# Fitting an antibody to a flavin reductase-like protein

How can an antibody cover exposed hydrophobic side chains while satisfying the polar groups between them? That is the problem posed by this site on a flavin reductase-like domain-containing protein from Alphaproteobacteria, where leucines and tyrosines lie among asparagines and histidines.

Target: MGTFATGVCVVCARNAYGEAIGMTVNSFSSVSLDPPLVLVCLGEESPRAQAIINAGKFSISMLGETQLGISNHFALPGQGLAGEGMLKDGQSTTPIVPNAASVVECEVETQYPGGDHVILIGRVTHLETNVDVGPLIYYRGAYRKLNGEV

Starting antibody Fv: VH: EVQLQQSGPGLVKPSQTLSLTCAISGDSASIYGETLNWIRQSPSRGLEWLGRTDGAEEPYNDYAVSVKSRITINPDTSKNQFSLQLNSVTPEDTAVYYCARATVDPFSRSGTLGLDVWGQGTMVTVSS VL: QAVVTQPASVSGSPGQSITISCTGTSSDVGRLDYVSWYQQHPGKAPKLIIYEDSKRPSGISYRFSGSKSGNTASLTISGLQAEDEANYYCSSDSREISFGGGTKVTVL

Backbone model:
């Protein structure tokens, strides 16, 4: 369904060995204002999904328009380990993508099955926006950026 | 359609550096949003993935453990090219070398569409 | 890195179906991840025919089908034709890509 334009996000956590990991998704949604809840959908077969849930806290970084390399890095299969300088500690010490368009840091609230995905509900504990950074967009099989207001 | 064109010398002496370049051309060709890979093939070892770069200006690279200490892959976004350098070669590095790309689909299960475009191959012989 | 095993050769007559297996090791480290299949004719570069276990790129005949169950993937070629005579490689596509040793398909 490439005709639905989305932002591009990286979900980050620390694995059981204390290493920062990430997973590229576009399945972010707001859920509730009070309490402040968000969701992401993670592939059930991914070992990263289980590591994120087991960590008990995670972050969601909405990538900026120049960050497609970070998106590609965390989209590939494997354990999702960060390269040097890709992630830093956020306010809750949860890894985040530096200079992203926005970041939420969450504690795991609950999860629901969603077919071949798990729907992960996060309770937002910290939020940061970077108003000067345009978002990375994915539309019709390609990364894109916003071109101004209509 | 996208095409990959390889260039570089076919004969390298032992202990020297093997250097190859792969240029991307064709309609809408770009290294942005792609993973750019090097693979080699010999009769004794078959196909062997060597590593990849992600096509960003500050790329993250992954290298096969077997060559990690000797390999560098560099994208050059201004020229729509990427290169392979393999240091300290021995006759065991004799092979046909291929560049190949995989289009990233960050929201598929595997994150990629496979190695869907390959260069023509370059036979590299390591011999004194 | 995972060891990926293929039979050395498979043969069939025109019009028949053949199946090529691709098996990872039994350990957790050596298990198959996502599987791709490549066709290689002599003197040519490999050509992708299946990715992500069972998906066909645009332009690949529906005669080629892929599947995976547990730690074994299969490529089936139905309606075998002379042009299908080639070497076929599977790969386990993880952070590192691991190729099988290849299977020579002979059309009798």
């Amino acid at each position: 369904m490439g005709t639905f334009a989305t932002g591009v996000c990286v979900v980050c956590a620390r694995n059981a060995y204390g290493e920062a990991i990430g997973m590229t998704v576009n399945s972010f949604s707001s859920v509730s204002l009070d309490p402040p809840l968000v969701l992401v959908c993670l592939g059930e077969e991914s070992p990263r999904a289980q590591a994120i849930i087991n960590a008990g806290k995670f972050s969601i970084s909405m990538l900026g328009e120049t960050q497609l390399g970070i998106s590609n890095h965390f989209a590939l299969p494997g354990q999702g380990l960060a390269g040097e300088g890709m992630l830093k500690d956020g306010q809750s010490t949860t890894p985040i993508v530096p200079n992203a368009a926005s970041v939420v840091e969450c504690e795991v609230e609950t999860q629901y099955p969603g077919g071949d995905h798990v729907i992960l509900i996060g309770r937002v504990t910290h939020l940061e926006t970077n108003v000067d950074v345009g978002p990375l967009i994915y539309y019709r099989g390609a990364y894109r950026k916003l071109n101004g207001e209509v | 359609e996208v095409q990959l064109q390889q260039s570089g010398p076919g004969l390298v002496k032992p202990s020297q550096t093997l250097s190859l370049t792969c240029a991307i051309s064709g309609d809408s060709a770009s290294i942005y949003g792609e993973t750019l890979n090097w693979i080699r093939q010999s009769p004794s070892r078959g196909l062997e993935w060597l590593g990849r770069t992600d096509g960003a200006e500050e790329p993250y690279n992954d290298y096969a453990v077997s060559v990690k200490s000797r390999i560098t892959i560099n994208p050059d976004t201004s020229k729509n090219q990427f290169s392979l350098q393999l240091n300290s070669v021995t006759p065991e590095d004799t092979a046909v070398y291929y560049c190949a790309r995989a289009t990233v689909d960050p929201f598929s299960r595997s994150g990629t569409l496979g190695l869907d475009v390959w260069g023509q191959g370059t036979m590299v012989t390591v011999s004194s | 890195q995972a060891v990926v095993t293929q039979p050395a050769s498979v043969s069939g007559s025109p019009g028949q179906s053949i199946t090529i297996s691709c098996t990872g090791t039994s350990s957790d480290v050596g298990r198959l991840d996502y599987v791709s299949w490549y066709q290689q004719h002599p003197g040519k570069a490999p050509k992708l025919i299946i990715y992500e276990d069972s998906k066909r790129p645009s332009g690949i005949s529906y005669r080629f089908s892929g599947s995976k169950s547990g730690n074994t993937a299969s490529l089936t070629i139905s309606g075998l034709q002379a042009e299908d005579e080639a070497n076929y490689y599977c790969s386990s596509d993880s952070r590192e890509i691991s190729f099988g040793g290849g299977t020579k398909v002979t059309v009798l």

H: and L: mark heavy- and light-chain residues, target residues have no prefix, and numbering is sequential along each chain. Every structure and outcome here is computed, and none is confirmed by experiment. Each variant is built on the current lead, initially the starting antibody, and its mutations are kept only if it does better.

## Variant 1

Is it true, as a colleague thinks, that H:Gly33Ser/H:Pro106Phe binds more poorly than the current lead?

Result: Yes, predicted binding is far weaker. In the lead, H:Pro106 in CDR-H3 rests against Tyr138 and Tyr143, while H:Gly33 in CDR-H1 grazes Leu68, Asn72 and Tyr143. The variant cannot be placed reliably; added bulk or altered loop shape may be responsible.

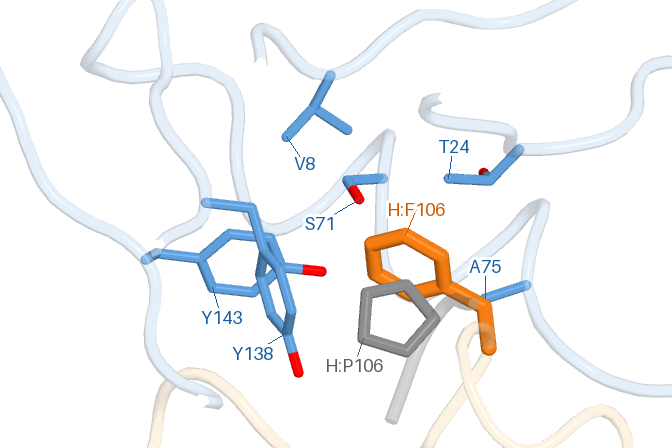
H:Pro106Phe near Tyr138 and Tyr143, with the old side chain gray, the new one orange and target residues blue. Only one of the repeated predictions is pictured each time, with dashes for its possible hydrogen bonds; some don't hold up in repeat predictions, and the text doesn't count them.

## Variant 2

Suppose H:Asp54Ser/H:Phe107Ala were present. Would the antibody become a poorer binder?

Result: Yes, a poorer one in the model. H:Phe107 lies against Val8, Val25, Asn26 and Tyr138, whereas alanine only brushes Asn26. Position 54 skims Gly69 and Asn72 either way, so lost hydrophobic burial is the likelier cause.

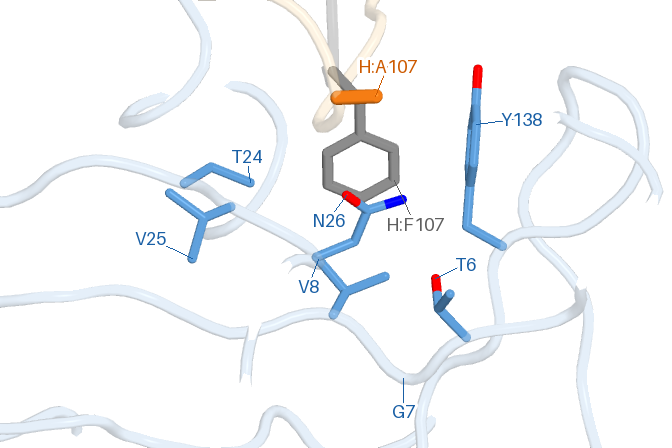
H:Phe107Ala with Val8, Val25, Asn26 and Tyr138.

## Variant 3

Does H:Pro106Gln/L:Asp93Val still hold the target as well?

Result: No, its predicted hold is much weaker, with no dependable pose. Flexible, polar glutamine may suit the two tyrosines less than proline's ring does, although L:Asp93, lightly touching Pro77 from CDR-L3, also changes.

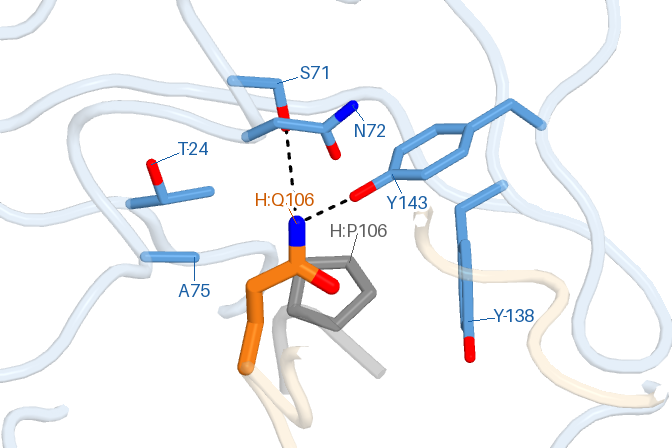
H:Pro106Gln with Asn72, Tyr138 and Tyr143.

## Variant 4

Is our colleague right that H:Gly33Gln/H:Pro106Tyr weakens binding?

Result: Yes, greatly, by prediction, and the new contacts are uncertain. Three replacements of H:Pro106 now fare badly, suggesting that its compact rigidity matters, though none is tested alone.

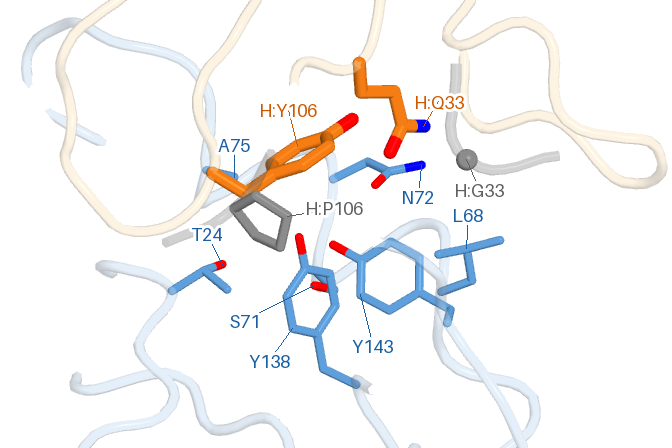
H:Gly33Gln/H:Pro106Tyr with Leu68, Asn72, Tyr138 and Tyr143.

## Variant 5

Suppose we introduce H:Tyr32Trp/H:Asp105Thr. Would binding suffer?

Result: Yes, predicted binding falls sharply. H:Tyr32 leans on Leu68 in the lead, and H:Asp105 grazes Tyr138. The larger ring may fit badly, or the loop may need aspartate; without a credible pose, we cannot tell.

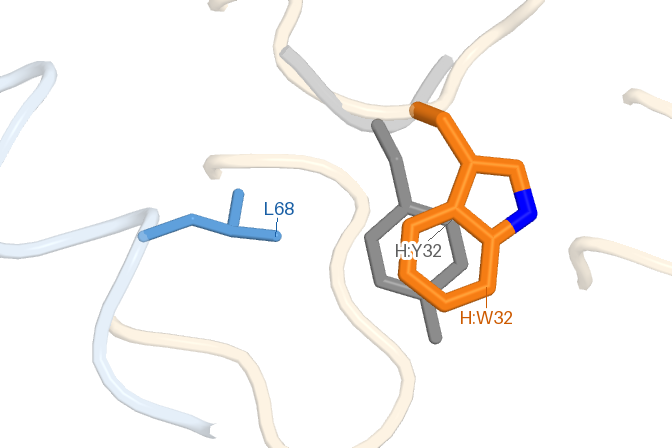
H:Tyr32Trp beside Leu68.

## Variant 6

Does H:Asp105Tyr/H:Ser110Glu keep its grip?

Result: No, the modelled grip is far poorer and the placement unresolved. The original residues only skim the target, H:Asp105 at Tyr138 and H:Ser110 at Ala75, Leu76 and Pro77. Glutamate's charge may be unwelcome beside that nonpolar stretch.

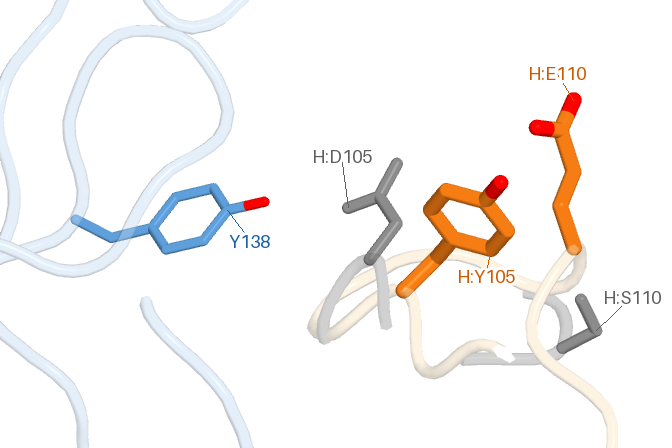
H:Asp105Tyr/H:Ser110Glu with Tyr138.

## Variant 7

Is it true that H:Gly33His/H:Gly111Ala binds more poorly?

Result: Yes, far more poorly in the prediction, which settles on no trustworthy arrangement. H:Gly33 lies near Asn72 and H:Gly111 near Ala75. Either may need glycine's small size or backbone freedom.

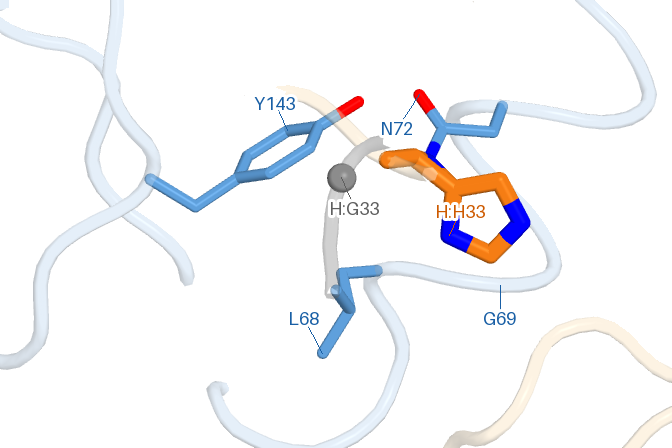
H:Gly33His with Leu68, Gly69, Asn72 and Tyr143.

## Variant 8

Suppose H:Asp54Asn/H:Gly114Leu were present. Would this be a poorer binder?

Result: No, a far better one by prediction, and it becomes the current lead. In CDR-H2, H:Asn54 settles against Gly69, which aspartate only grazed. H:Leu114 reaches Pro77, where glycine made no lasting contact. Hydrogen bonds also appear from the H:Gly33 backbone to Asn72 and from H:Glu58 to Thr66. A neutral amide is easier to bury than a carboxylate, and leucine adds nonpolar surface, so either mutation could contribute.

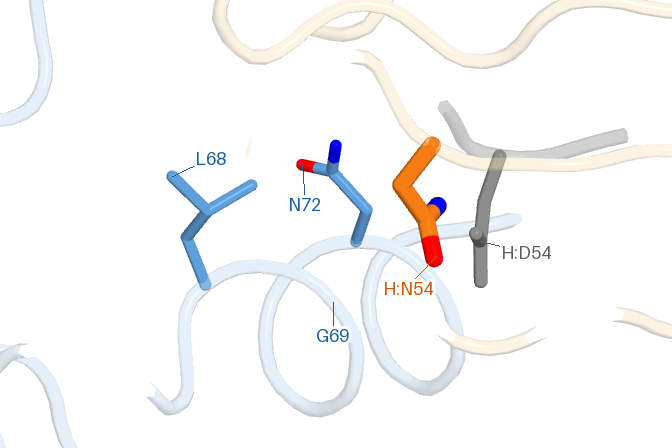
H:Asp54Asn with Leu68, Gly69 and Asn72.

## Variant 9

Does H:Tyr32Ile/H:Arg109Glu hold on as well as the current lead?

Result: Yes, and even better in the model, so both mutations carry forward. H:Arg109 only brushed His117; glutamate forms a salt bridge with Arg48, hydrogen-bonds to Ser46 and meets Pro77. H:Asn54 gains a hydrogen bond to the Gly69 backbone, while H:Glu58 loses its bond to Thr66. H:Ile32 merely grazes Leu68, giving up tyrosine's packing there and on Tyr143, so the charge reversal seems the likelier benefit.

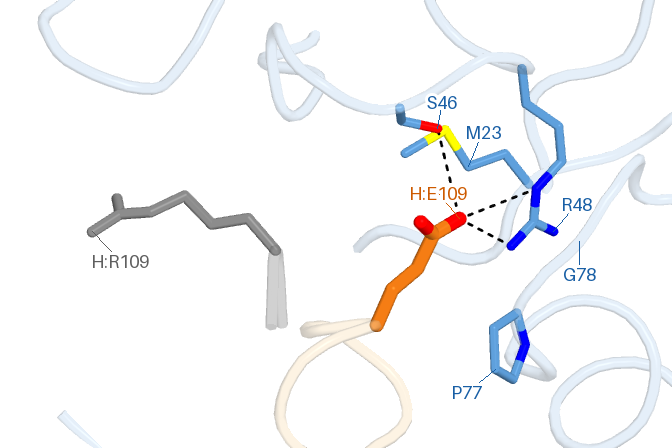
H:Arg109Glu with Ser46, Arg48 and Pro77, the old binder overlaid on the new pose.

## Variant 10

Our colleague expects H:Ile32Lys/L:Gly30Arg to bind more poorly. Do you agree?

Result: The prediction does: binding weakens. L:Arg30 in CDR-L1 reaches Tyr17, Glu19 (a salt bridge) and Gln79 (a backbone hydrogen bond), where glycine had no steady partner. But H:Lys32 leaves Leu68, and the H:Thr35 hydrogen bond to Asn72 disappears. A new salt bridge does not guarantee a net gain.

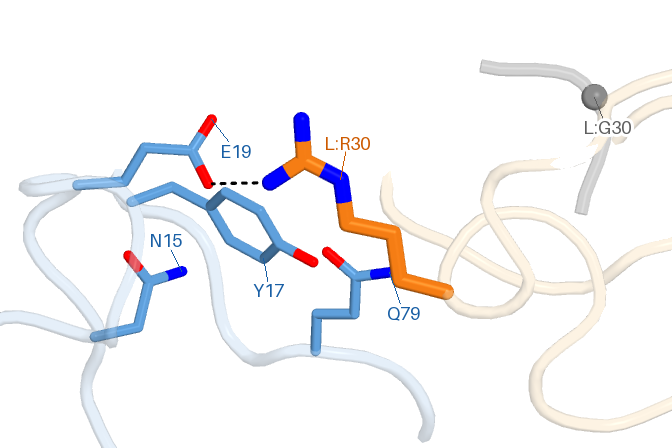
L:Gly30Arg with Tyr17, Glu19 and Gln79, the old binder overlaid on the new pose.

## Variant 11

Suppose we make H:Tyr60Ile/H:Leu115Met. Would the antibody bind less well?

Result: No, it is predicted to bind better and becomes the current lead. H:Tyr60 touched His73, Gly83 and Met86 and hydrogen-bonded to the Glu84 backbone. Isoleucine keeps His73 and Met86 and adds Gly69 and Ile70, perhaps fitting this helix face more snugly. H:Glu57 gains a salt bridge to Lys145, H:Glu58 regains Thr66, and H:Glu109 bonds to the Gly43 backbone, though the H:Thr35 bond to Asn72 goes. Neither residue at 115 contacts the target steadily.

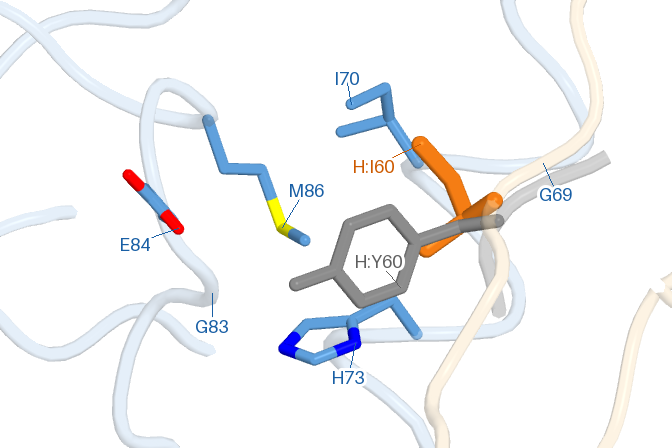
H:Tyr60Ile with Gly69, Ile70, His73, Glu84 and Met86.

## Variant 12

Does H:Ile60Tyr/H:Leu113Asp still hold on as well?

Result: No, far less well by prediction. H:Leu113 covers Pro77, but aspartate, a poor match for a nonpolar ring, loses that contact. Tyrosine misses His73, and the links from H:Glu57 to Lys145 and H:Glu58 to Thr66 vanish.

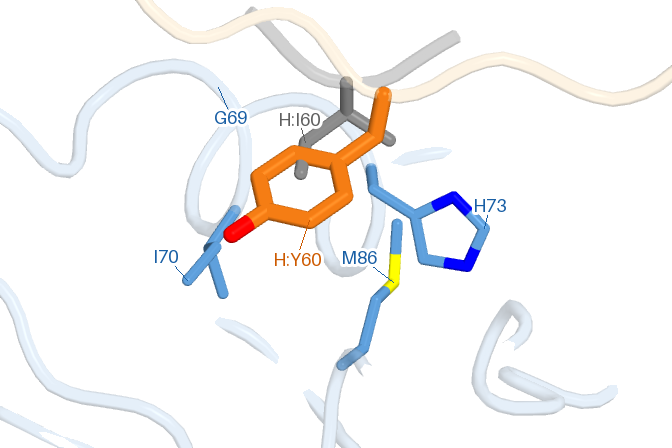
H:Ile60Tyr with Gly69, Ile70, His73 and Met86.

## Variant 13

Is it true that H:Gly55Trp/H:Phe107Leu is the weaker binder?

Result: Yes, much weaker in the model. Leucine retains Asn26 and Tyr138 but loses Val8, Thr24 and Val25, apparently underfilling phenylalanine's space. H:Trp55 loses glycine's slight touch on Leu68, and neighboring H:Asn54 loses its hydrogen bond to Gly69. New CDR-H3 packing on Asn72, Leu76 and Pro77 does not compensate.

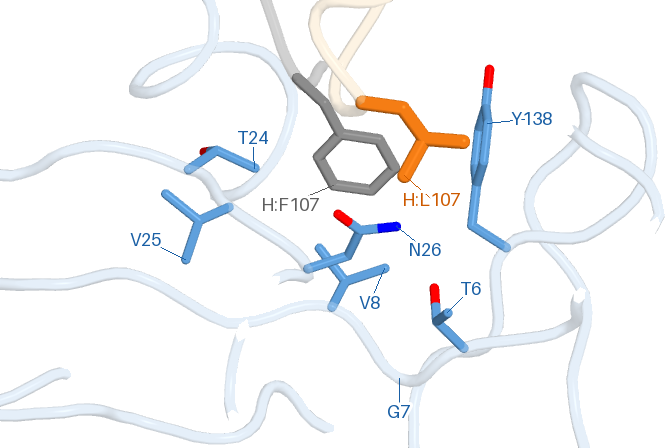
H:Phe107Leu with Val8, Thr24, Val25, Asn26 and Tyr138.

## Variant 14

Suppose H:Ile60Tyr/H:Glu109Arg were present. Would binding be poorer?

Result: Yes, predicted binding drops. In the current lead, H:Glu109 lies against Met23 and Leu42 and hydrogen-bonds to His117 and the Gly43 backbone. Arginine trades those bonds for a salt bridge with Asp116. Tyrosine keeps only Met86, and the Lys145 bridge breaks, so either reversal could be costly.

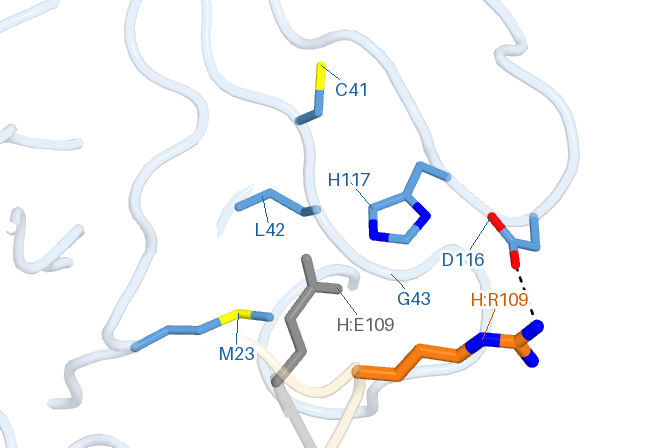
H:Glu109Arg with Met23, Leu42, Gly43, Asp116 and His117.

## Variant 15

Does H:Glu58Lys/H:Ile60Tyr hold the target as firmly?

Result: No, its computed hold is weaker. Lysine only skims Thr66 and Gly69, losing glutamate's hydrogen bond, and H:Pro106 leaves Tyr143, despite new hydrogen bonds to Asn72. All three returns to H:Tyr60 lose its position's His73 contact and the Lys145 bridge, suggesting that isoleucine helps seat CDR-H2.

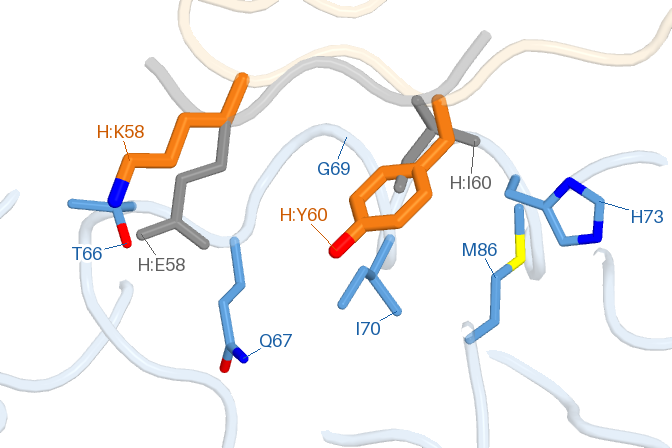
H:Glu58Lys/H:Ile60Tyr with Thr66, Gly69, Ile70, His73 and Met86.

## Variant 16

Is our colleague right that H:Ala56Thr/H:Glu57Leu binds more poorly?

Result: Yes, far more poorly by prediction. H:Ala56 nestles against Leu68, whereas the larger threonine makes no lasting contact. H:Leu57 meets Leu68 instead, but gives up glutamate's packing on Thr66 and salt bridge to Lys145, which a hydrocarbon side chain cannot form.

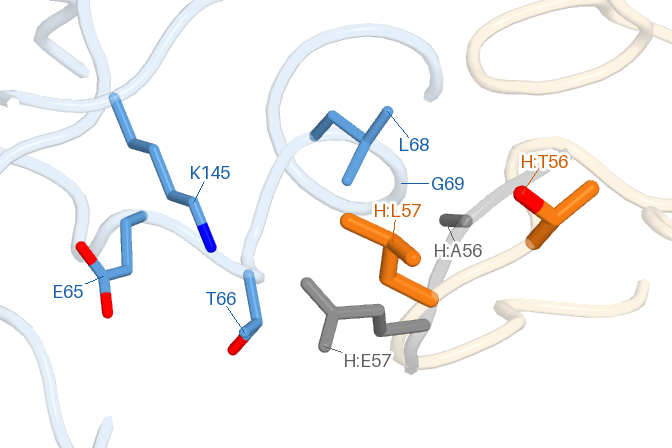
H:Ala56Thr/H:Glu57Leu with Thr66, Leu68 and Lys145.

## What this target wants

The best design is variant 11, carrying H:Tyr32Ile/H:Asp54Asn/H:Tyr60Ile/H:Arg109Glu/H:Gly114Leu/H:Leu115Met. Its interface is confidently modelled, and its predicted binding far exceeds that of the starting antibody.

Final sequence: VH: EVQLQQSGPGLVKPSQTLSLTCAISGDSASIIGETLNWIRQSPSRGLEWLGRTNGAEEPINDYAVSVKSRITINPDTSKNQFSLQLNSVTPEDTAVYYCARATVDPFSESGTLLMDVWGQGTMVTVSS VL: QAVVTQPASVSGSPGQSITISCTGTSSDVGRLDYVSWYQQHPGKAPKLIIYEDSKRPSGISYRFSGSKSGNTASLTISGLQAEDEANYYCSSDSREISFGGGTKVTVL

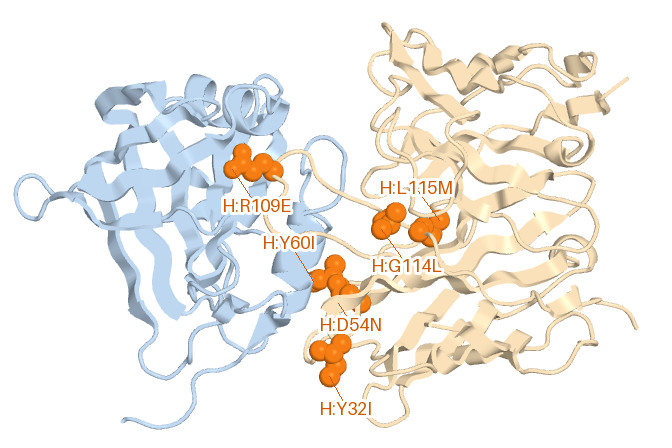
The final complex, with the target pale blue, the binder pale orange and side chains that differ from the start as orange spheres.

Because mutations come in pairs, each positional preference is an inference. In CDR-H3, the predictions favor compact H:Pro106 against Tyr138 and Tyr143, aromatic H:Phe107 across Val8, Thr24, Val25 and Asn26, and acidic H:Glu109 accepting hydrogen bonds from Gly43 and His117. Hydrophobic H:Leu113 covers Pro77 together with L:Tyr34.

In CDR-H2, they favor a neutral amide at H:Asn54 for Gly69, small H:Ala56 for Leu68, acidic H:Glu57 and H:Glu58 for Lys145 and Thr66, and branched, nonpolar H:Ile60 for Ile70, His73 and Met86. In CDR-H1, they favor keeping H:Gly33, whose backbone bonds to Asn72.

They disfavor enlarging H:Gly33, replacing H:Pro106, shrinking H:Phe107, putting charge at heavy-chain position 113 and removing the glutamates that partner the target's polar groups.